# Antibody variants against a Prevotella nucleotidyltransferase domain protein

The target is a nucleotidyltransferase domain-containing protein from Prevotella, possibly a single domain of it.

Target sequence: MEARLYGSEARGDARPDSDIDLLILVDQPTVTGKDEDAIFAPLYQLELQSGVIINPLIIPKSQWGANVSPFYINVENEGVVL

Starting antibody Fv: VH: QVQLKQSDAELVKPGASVKISCKASGYDFIYYPIHWVKQKPEQGLDWIGYIILLIDEIKYNEKFKDKVTLTADKSSSTASMHLNSLTSEDSAVYFCKRGNPFRAYWGQGTTLTVSS VL: DILMTQSHKFMSTSVGDRVSITCKASQDIDKVLAWYQQKPGRSPKVLIYSASLRYTGVPDRFTGSGSGTDFTLTISNVQSEDLTDYFCQQYDDLPHTFGVGTKLELK

Backbone model:
Amino acid sequence: MEARLYGSEARGDARPDSDIDLLILVDQPTVTGKDEDAIFAPLYQLELQSGVIINPLIIPKSQWGANVSPFYINVENEGVVL
Amino acid sequence: QVQLKQSDAELVKPGASVKISCKASGYDFIYYPIHWVKQKPEQGLDWIGYIILLIDEIKYNEKFKDKVTLTADKSSSTASMHLNSLTSEDSAVYFCKRGNPFRAYWGQGTTLTVSS
Amino acid sequence: DILMTQSHKFMSTSVGDRVSITCKASQDIDKVLAWYQQKPGRSPKVLIYSASLRYTGVPDRFTGSGSGTDFTLTISNVQSEDLTDYFCQQYDDLPHTFGVGTKLELK
């Protein structure tokens, strides 16, 4: 499992209350509701404690880059591996 | 700030086709699935399917695969559901929703009335 | 397909009471279940996800419990605005499926 920061936080131009955009690449070929809940529950606790909204995007690693898009290119160029 | 704005109510005749749209704002549209749900009062809610543009994936509930076609347009951030060969059984409220179970965002619903 | 059964289509209660709405899955779905509230003419509003985790902004009088196949939404100190419809939904497997709903009415 790999996590990357993207969006304004990764570029360094975020406003103080900007959402945190988080890409999560999982090793499974599919993402189940159980997988999502296991990732989201701790993030939800962080949101409650910090007051900052975290927007997770969960994608199977095998599917990342299967369609080359402007988003894919931007994250590969500007994203920050955590 | 995440919003899903659905098209207006429709009144159509049996045998016709209709398109119901769902315009997304406040997030990066192509990276999250848009799900569609049908609601009839006595039958509850039925999951129709989802579309996600990131990976060009569409999944249908088998019971809707011959009735429904899901599309999405990146440039307008709009998902659409096309229903064909309408009958009175298609009269319902249809919702789009973003498929984040941790953050459920629902459109306001579109009422479809199929009347002879 | 996973059948979600809410055994009571209607339940009567009084303001201030405690009421429990049940939902049963036809197979083990672990905790991958949500509860929704829906008022007439409105879209569903998520109350609970992961069987027991309260969605942001939901009053703490709403609690979810259960795992596997048997799930419960409990409303303590029922308010007049709580007298509406409640649905369970499994999101573990496709197709996602919903209970037919339970309407909470004034006794």
């Amino acid at each position: 499992m790999e996590a990357r920061l993207y969006g304004s936080e990764a570029r360094g131009d975020a406003r103080p209350d900007s959402d945190i955009d988080l890409l999560i690449l999982v090793d499974q070929p599919t993402v189940t509701g159980k997988d999502e809940d296991a990732i989201f529950a701790p993030l939800y606790q962080l949101e409650l404690q910090s007051g900052v909204i975290i927007n997770p995007l969960i994608i199977p690693k095998s599917q990342w880059g299967a369609n080359v898009s402007p988003f894919y290119i931007n994250v590969e160029n500007e994203g920050v591996v955590l | 700030q995440v919003q899903l704005k659905q098209s207006d109510a429709e009144l159509v005749k049996p045998g016709a086709s209709v398109k119901i749209s769902c315009k997304a704002s406040g997030y990066d549209f192509i990276y999250y699935p848009i799900h569609w749900v049908k609601q009839k009062p006595e039958q509850g809610l039925d999951w129709i399917g989802y579309i996600i543009l990131l990976i060009d994936e569409i999944k249908y509930n088998e019971k809707f695969k011959d009735k429904v076609t899901l599309t999405a347009d990146k440039s307008s951030s709009t998902a659409s559901m096309h229903l064909n060969s309408l009958t009175s059984e298609d009269s319902a409220v249809y919702f789009c929703k973003r498929g984040n179970p941790f953050r459920a965002y629902w459109g306001q619903g579109t009422t479809l009335t199929v009347s002879s | 397909d996973i059948l979600m059964t809410q055994s009571h289509k209607f339940m009567s209660t009084s303001v201030g009471d405690r009421v429990s709405i049940t939902c049963k899955a036809s197979q083990d779905i672990d905790k991958v279940l949500a509860w929704y509230q829906q008022k007439p003419g409105r879209s569903p509003k998520v109350l609970i996800y992961s069987a027991s985790l309260r969605y942001t902004g939901v009053p703490d009088r709403f609690t979810g419990s259960g795992s596997g196949t048997d799930f419960t939404l409990t409303i303590s100190n029922v308010q007049s605005e709580d007298l509406t419809d409640y649905f369970c939904q499994q999101y573990d497997d496709l197709p996602h499926t919903f209970g037919v709903g339970t309407k909470l009415e004034l006794k």

H: and L: mark the antibody's heavy and light chains, each numbered sequentially, and residues without a prefix belong to the target. The site includes a helix bearing G33, K34, E36, D37, F40 and Y44, a strand from N55 to P60, and nearby Q63 and F71. All structures and outcomes here are computed, not measured, and real binding may differ.

## CDR-H2 and the surrounding loops

The first variant combines H:I55Y, H:P101L and L:D92G. H:I55 rests against Q63, while H:P101 only grazes E36 and L:D92 grazes T32, G33 and K34. Predicted binding is stronger, and all three mutations carry forward. H:Y55 reaches P60 as well as Q63, H:L101 brushes F40, and the salt bridge to K34 passes from L:D30 to L:D93. A broader ring over the strand or less bulk beside the helix could explain the gain.

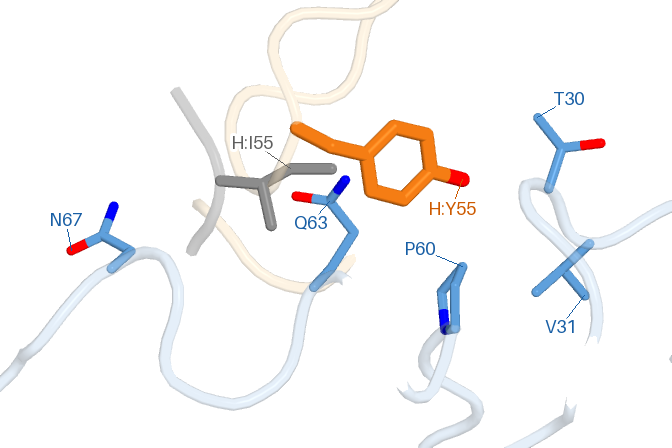
H:I55Y, with the old side chain in gray, the new one in orange, and target residues including P60 and Q63 in blue. Only one of the repeated predictions is pictured each time, with dashes for its possible hydrogen bonds; the text follows the consensus of the predictions, so the two can differ.

Next come H:Y31F and L:Y91R. H:Y31 contacts L57, I59, W64 and F71 and hydrogen-bonds to S69; L:Y91 touches G33 and hydrogen-bonds to D37. The pair is predicted to be harmless but brings no gain and is not kept. H:F31 retains L57 and F71, while L:R91 forms salt bridges with E36 and D37, which may offset the lost contacts.

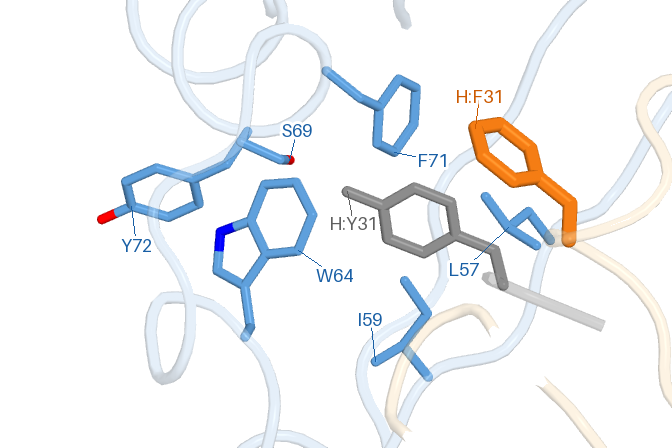
H:Y31F beside L57, I59, W64, S69 and F71.

H:Y55F removes the hydroxyl from the ring lying on P60 and Q63, and L:L53D replaces a leucine lying on A41 and Y44. This variant ranks lower than the best design so far. H:F55 keeps the same partners, but L:D53 only skims Q45. Trading nonpolar packing for a charge is the likelier cost.

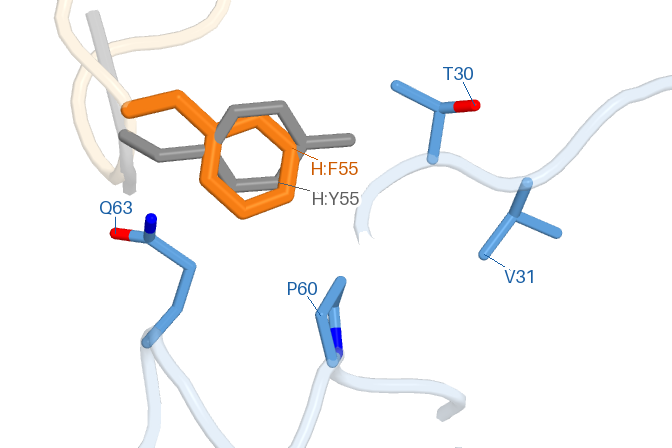
H:Y55F near T30, V31, P60 and Q63.

H:L54M changes a residue resting on I59, and L:S50G changes one hydrogen-bonded to D37. Together they are predicted to weaken binding. The methionine keeps I59 and adds Q63, but glycine has no hydroxyl to offer D37, a loss that may outweigh the added packing.

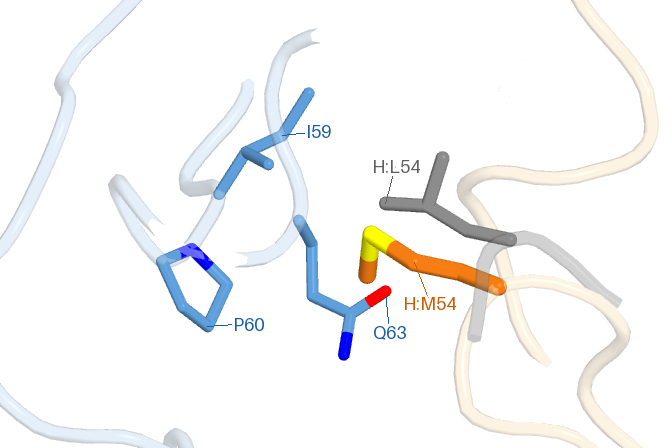
H:L54M with I59, P60 and Q63.

## CDR-H3, the strand and the start of the helix

H:D28F, H:R103M and L:L53V are tried together. H:D28 touches F71, and L:L53 touches A41 and Y44. H:R103 forms a salt bridge with E47 and hydrogen-bonds to N55 and the I54 backbone. The set is predicted to be harmful. H:F28 still meets F71, H:M103 settles on P56, and L:V53 only grazes Q45. Losing the arginine's polar contacts and the leucine's reach may both contribute.

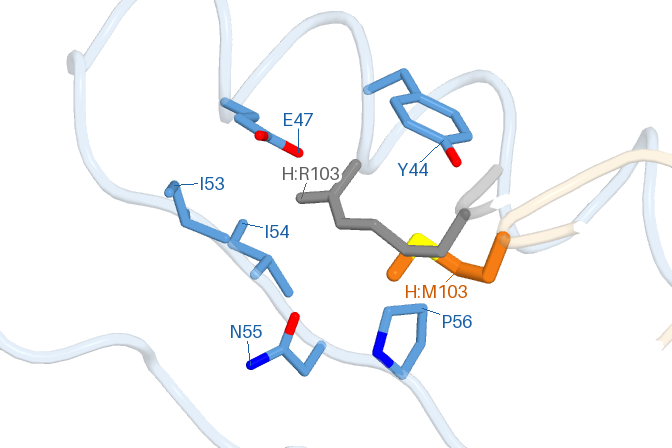
H:R103M among E47, I54, N55 and P56.

H:Y55D replaces the ring on P60 and Q63, while L:G92R adds a side chain where glycine lightly touches G33 and K34. Predicted binding is much weaker. H:D55 hydrogen-bonds to Q63 but gives up P60, and L:R92 hardly engages G33. Arginine may be too bulky here, and its positive charge may sit poorly near K34.

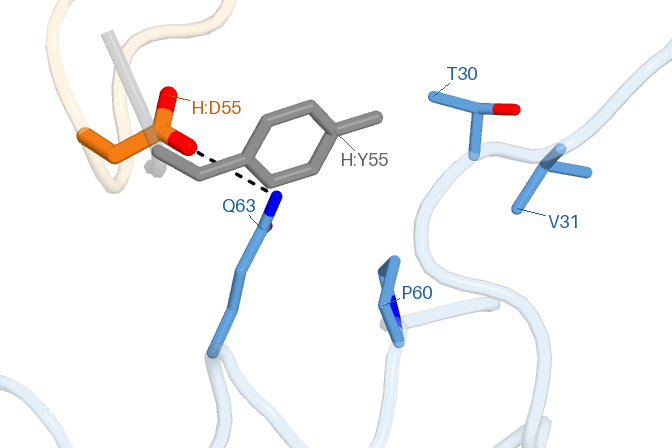
H:Y55D near T30, V31, P60 and Q63.

H:Y55F returns with H:R103N, altering the tyrosine on P60 and Q63 and the arginine that reaches E47, I54 and N55. The variant ranks lower. Phenylalanine again preserves the ring's packing, whereas H:N103 barely reaches P56. The shorter, uncharged asparagine is the more visible suspect, though a cost from the missing hydroxyl cannot be excluded.

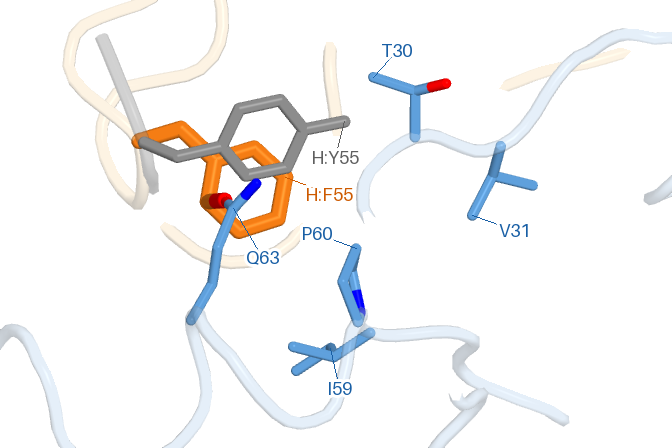
H:Y55F alongside I59, P60 and Q63.

H:R103T changes that same arginine, and L:G92R again replaces the glycine beside G33 and K34. The combination is predicted to be very harmful. No reliable binding pose emerges, so there are no new contacts to interpret. Both variants containing L:R92 fall sharply, which casts suspicion on it without isolating it.

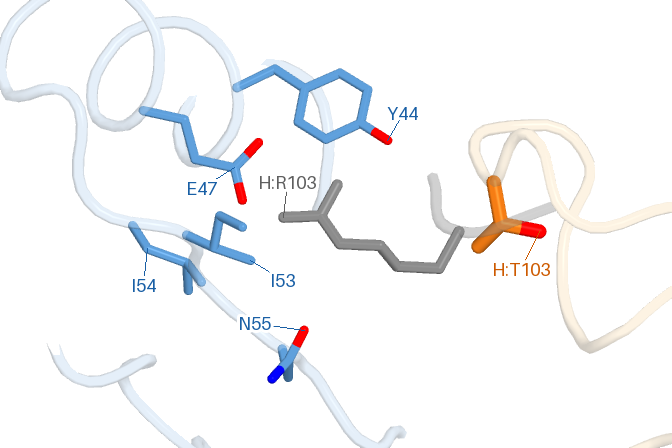
H:R103T with Y44, E47, I54 and N55.

H:Y55I restores the original residue where tyrosine covers P60 and Q63, and L:V32P changes a valine against D37. Predicted binding is about the same, and neither mutation is kept. H:I55 holds only Q63, while L:P32 touches both K34 and D37. Either the added helix contact compensates, or the tyrosine ring matters little.

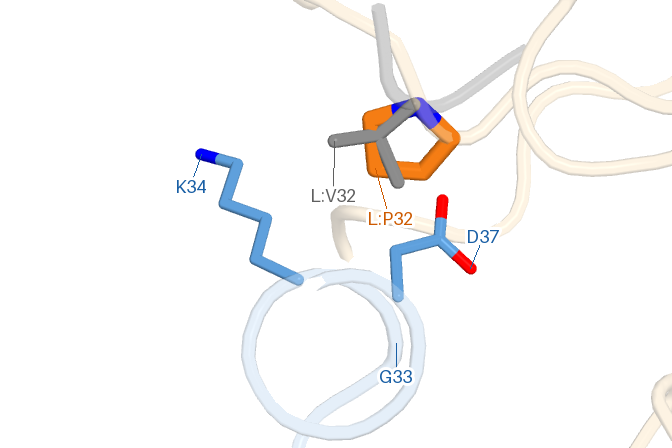
L:V32P facing G33, K34 and D37.

## CDR-L3 and CDR-H3 along the helix

H:A104L and L:H96Y alter two residues that have no steady contact with the target. They are predicted to strengthen binding, and this becomes the best design so far. H:L104 still makes no steady contact, but L:Y96 hydrogen-bonds to the G33 backbone. The pose shifts: H:Y55 gains I59, H:K59 meets T30, and H:N100 leaves F40 to hydrogen-bond with E36, while H:Y31 lets go of I59 and S69. The longer tyrosine may anchor the start of the helix, although H:L104 could help indirectly.

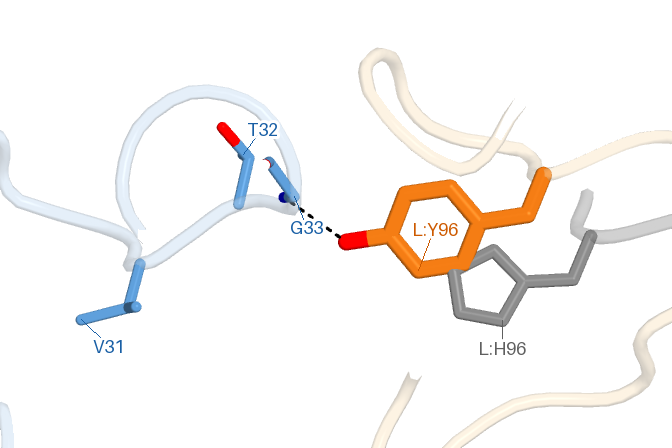
L:H96Y next to V31, T32 and G33.

The following variant carries H:F102L and L:K31Y. H:F102 lies across E36, D37, F40 and A41, and L:K31 forms a salt bridge with D37. It ranks far lower. H:L102 contacts F40 and P56, L:Y31 only brushes D37, and the shifted pose loses the H:N100 bond to E36. The helix probably favors a broad aromatic face, a positive partner for D37, or both.

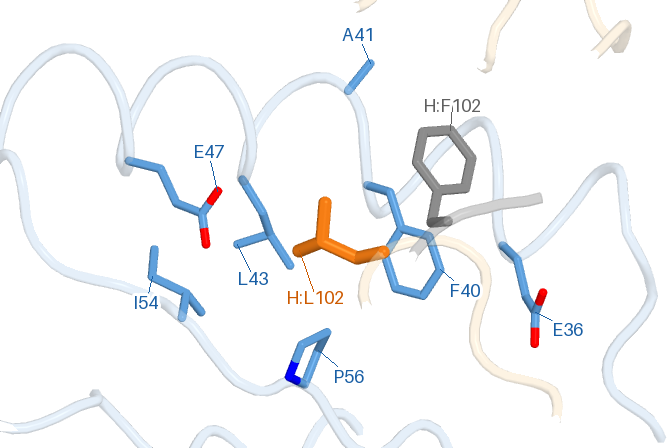
H:F102L among E36, F40, A41 and P56.

H:Y55D, H:E57Q and L:Y96I come next. H:Y55 covers I59, P60 and Q63, H:E57 grazes P29 and T30, and L:Y96 bonds to the G33 backbone. Predicted binding is weaker. H:D55 keeps only Q63, H:Q57 stays marginal, and L:I96 makes no steady contact. The pose moves and H:Y31 regains I59 and S69, suggesting a partial return to the earlier arrangement once the bond to G33 is gone.

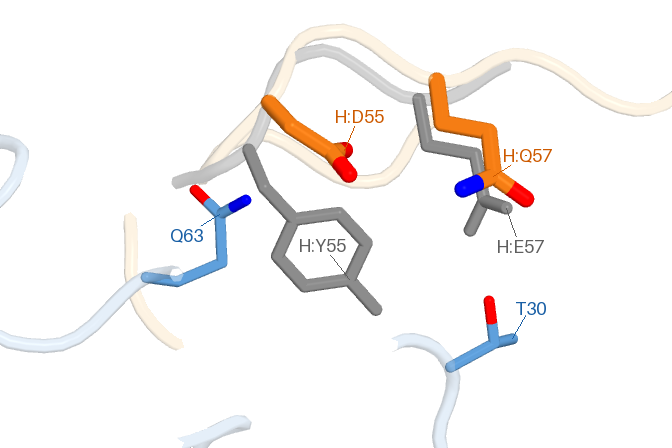
H:Y55D and H:E57Q near T30 and Q63, with the old binder laid onto the new pose.

L:L53H and L:L94Y replace two leucines, the first now just touching Q45 and the second resting on T32. The pair is predicted to be harmful. L:H53 has no steady contact, while L:Y94 lies against V31 and T32 and bonds to the V31 backbone. However, the hydrogen bonds from L:G92 to G33 and from H:N100 to E36 disappear, so the larger ring may gain its contacts at its neighbors' expense.

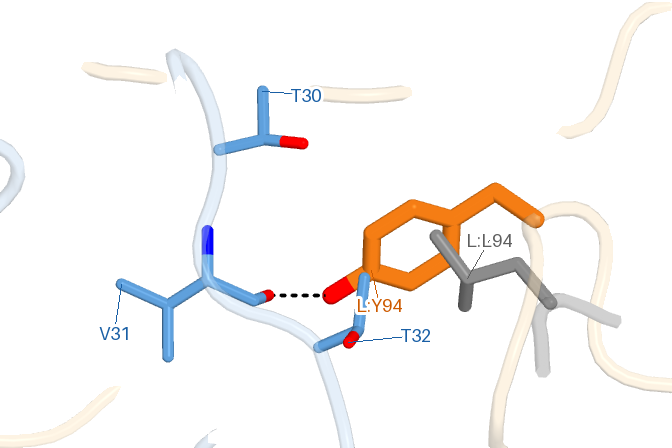
L:L94Y beside T30, V31 and T32.

Another variant joins H:Y31L, L:Y91H and L:G92A. H:Y31 sits on L57 and F71, L:Y91 hydrogen-bonds to D37, and L:G92 pairs its backbone with those of G33 and K34. It ranks about level with the best design so far, which stays in place. H:L31 keeps both partners, L:H91 bonds to G33 through its backbone, and L:A92 touches K34 and makes a backbone bond to T32. The loop seems able to rearrange around a small side chain.

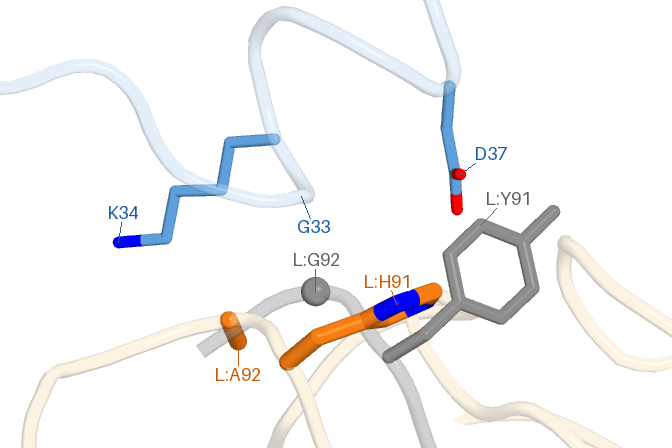
L:Y91H and L:G92A with G33, K34 and D37.

H:D28S, L:G92D and L:Y96L are then combined. H:D28 has no steady contact in this pose, whereas L:G92 bonds to the backbone of G33 and K34, and L:Y96 to that of G33. The mutations are predicted to weaken binding greatly. H:S28 meets F71 and L:D92 forms a salt bridge with K34, but L:L96 loses contact and the pose shifts. The new charge pair apparently cannot replace the hydrogen bonds to the helix backbone.

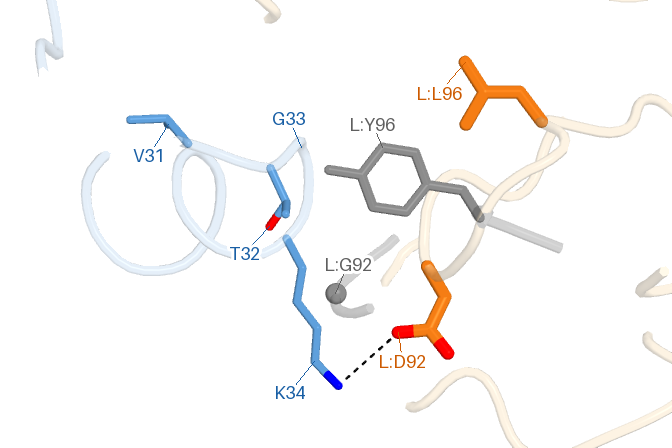
L:G92D and L:Y96L around V31, T32, G33 and K34.

## The heavy-chain loops

H:Y32L and H:I52T change residues that currently lack any steady target contact. The pair is predicted to be helpful, and both carry forward. Neither new residue makes steady contact either, and H:R103 loses its links to E47 and the I54 backbone. The contacts do not explain this gain.

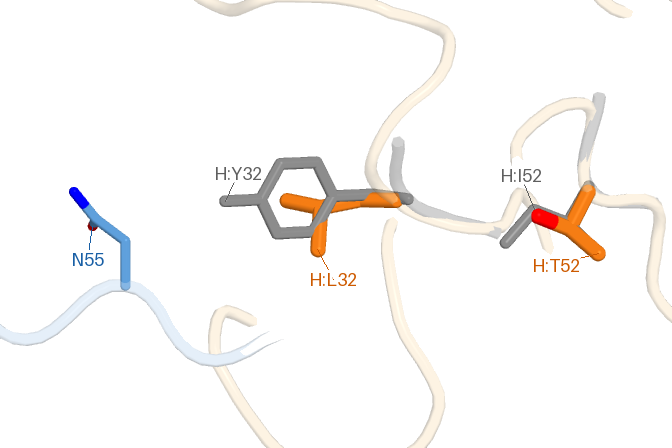
H:Y32L and H:I52T shown with N55.

H:D56P alters a residue that skims N67, and H:N100Q lengthens the amide hydrogen-bonded to E36. The variant ranks lower. H:P56 still only skims N67, and H:Q100 touches E36 without the hydrogen bond. H:L101 picks up E36, but H:F102 gains P56 while losing E36, D37 and A41. The longer side chain may displace CDR-H3 along the helix, though the proline could also contribute.

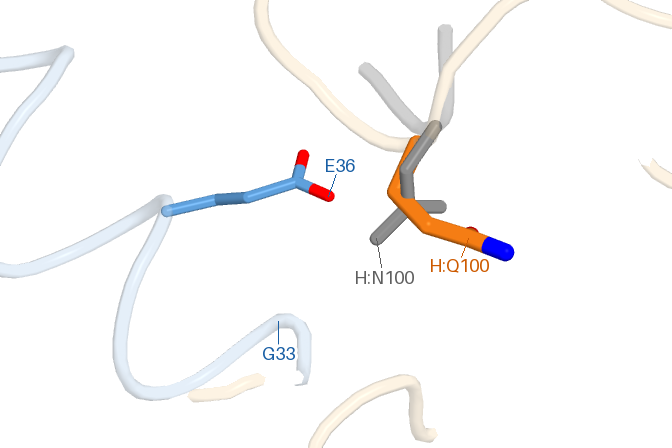
H:N100Q near G33 and E36.

## The whole interface

The best design overall carries H:Y32L, H:I52T, H:I55Y, H:P101L, H:A104L, L:D92G and L:H96Y. It ranks far higher than the start, and its interface is predicted with confidence.

Final sequence: VH: QVQLKQSDAELVKPGASVKISCKASGYDFIYLPIHWVKQKPEQGLDWIGYITLLYDEIKYNEKFKDKVTLTADKSSSTASMHLNSLTSEDSAVYFCKRGNLFRLYWGQGTTLTVSS VL: DILMTQSHKFMSTSVGDRVSITCKASQDIDKVLAWYQQKPGRSPKVLIYSASLRYTGVPDRFTGSGSGTDFTLTISNVQSEDLTDYFCQQYGDLPYTFGVGTKLELK

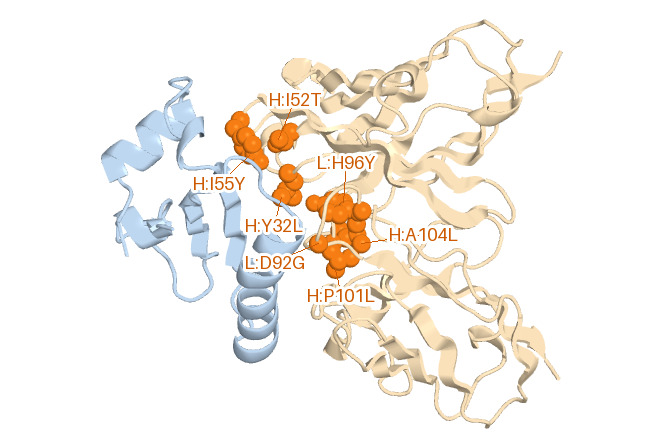
The final complex, with the target in pale blue, the binder in pale orange, and side chains that differ from the start as orange spheres.

The predictions favor a close fit of CDR-L3 to the backbone at T32, G33 and K34. That means a very small residue at L:92 and a tyrosine at L:96, with acidic L:D93 meeting K34. Further along the helix, they favor hydrogen-bond donors for the acidic residues, H:N100 for E36 and L:S50 and L:Y91 for D37, around the aromatic ring of H:F102. Framework residue L:Y49 covers A41 and Y44.

Over L57, I59, P60 and F71, the favored side chains are nonpolar or aromatic, at H:31, H:54 and H:55, with some latitude at H:31. Arginine remains the preferred choice at H:103, although it ends up against P56 and its salt bridge to E47 appears dispensable.

Because every variant changes several residues, these preferences are inferences. The predictions argue against arginine or aspartate at L:92, aliphatic residues at L:96, aspartate at H:55, shrinking H:F102 or H:R103, and replacing L:L53. They also disfavor new contacts that cost the binder its hydrogen bonds to the start of the helix.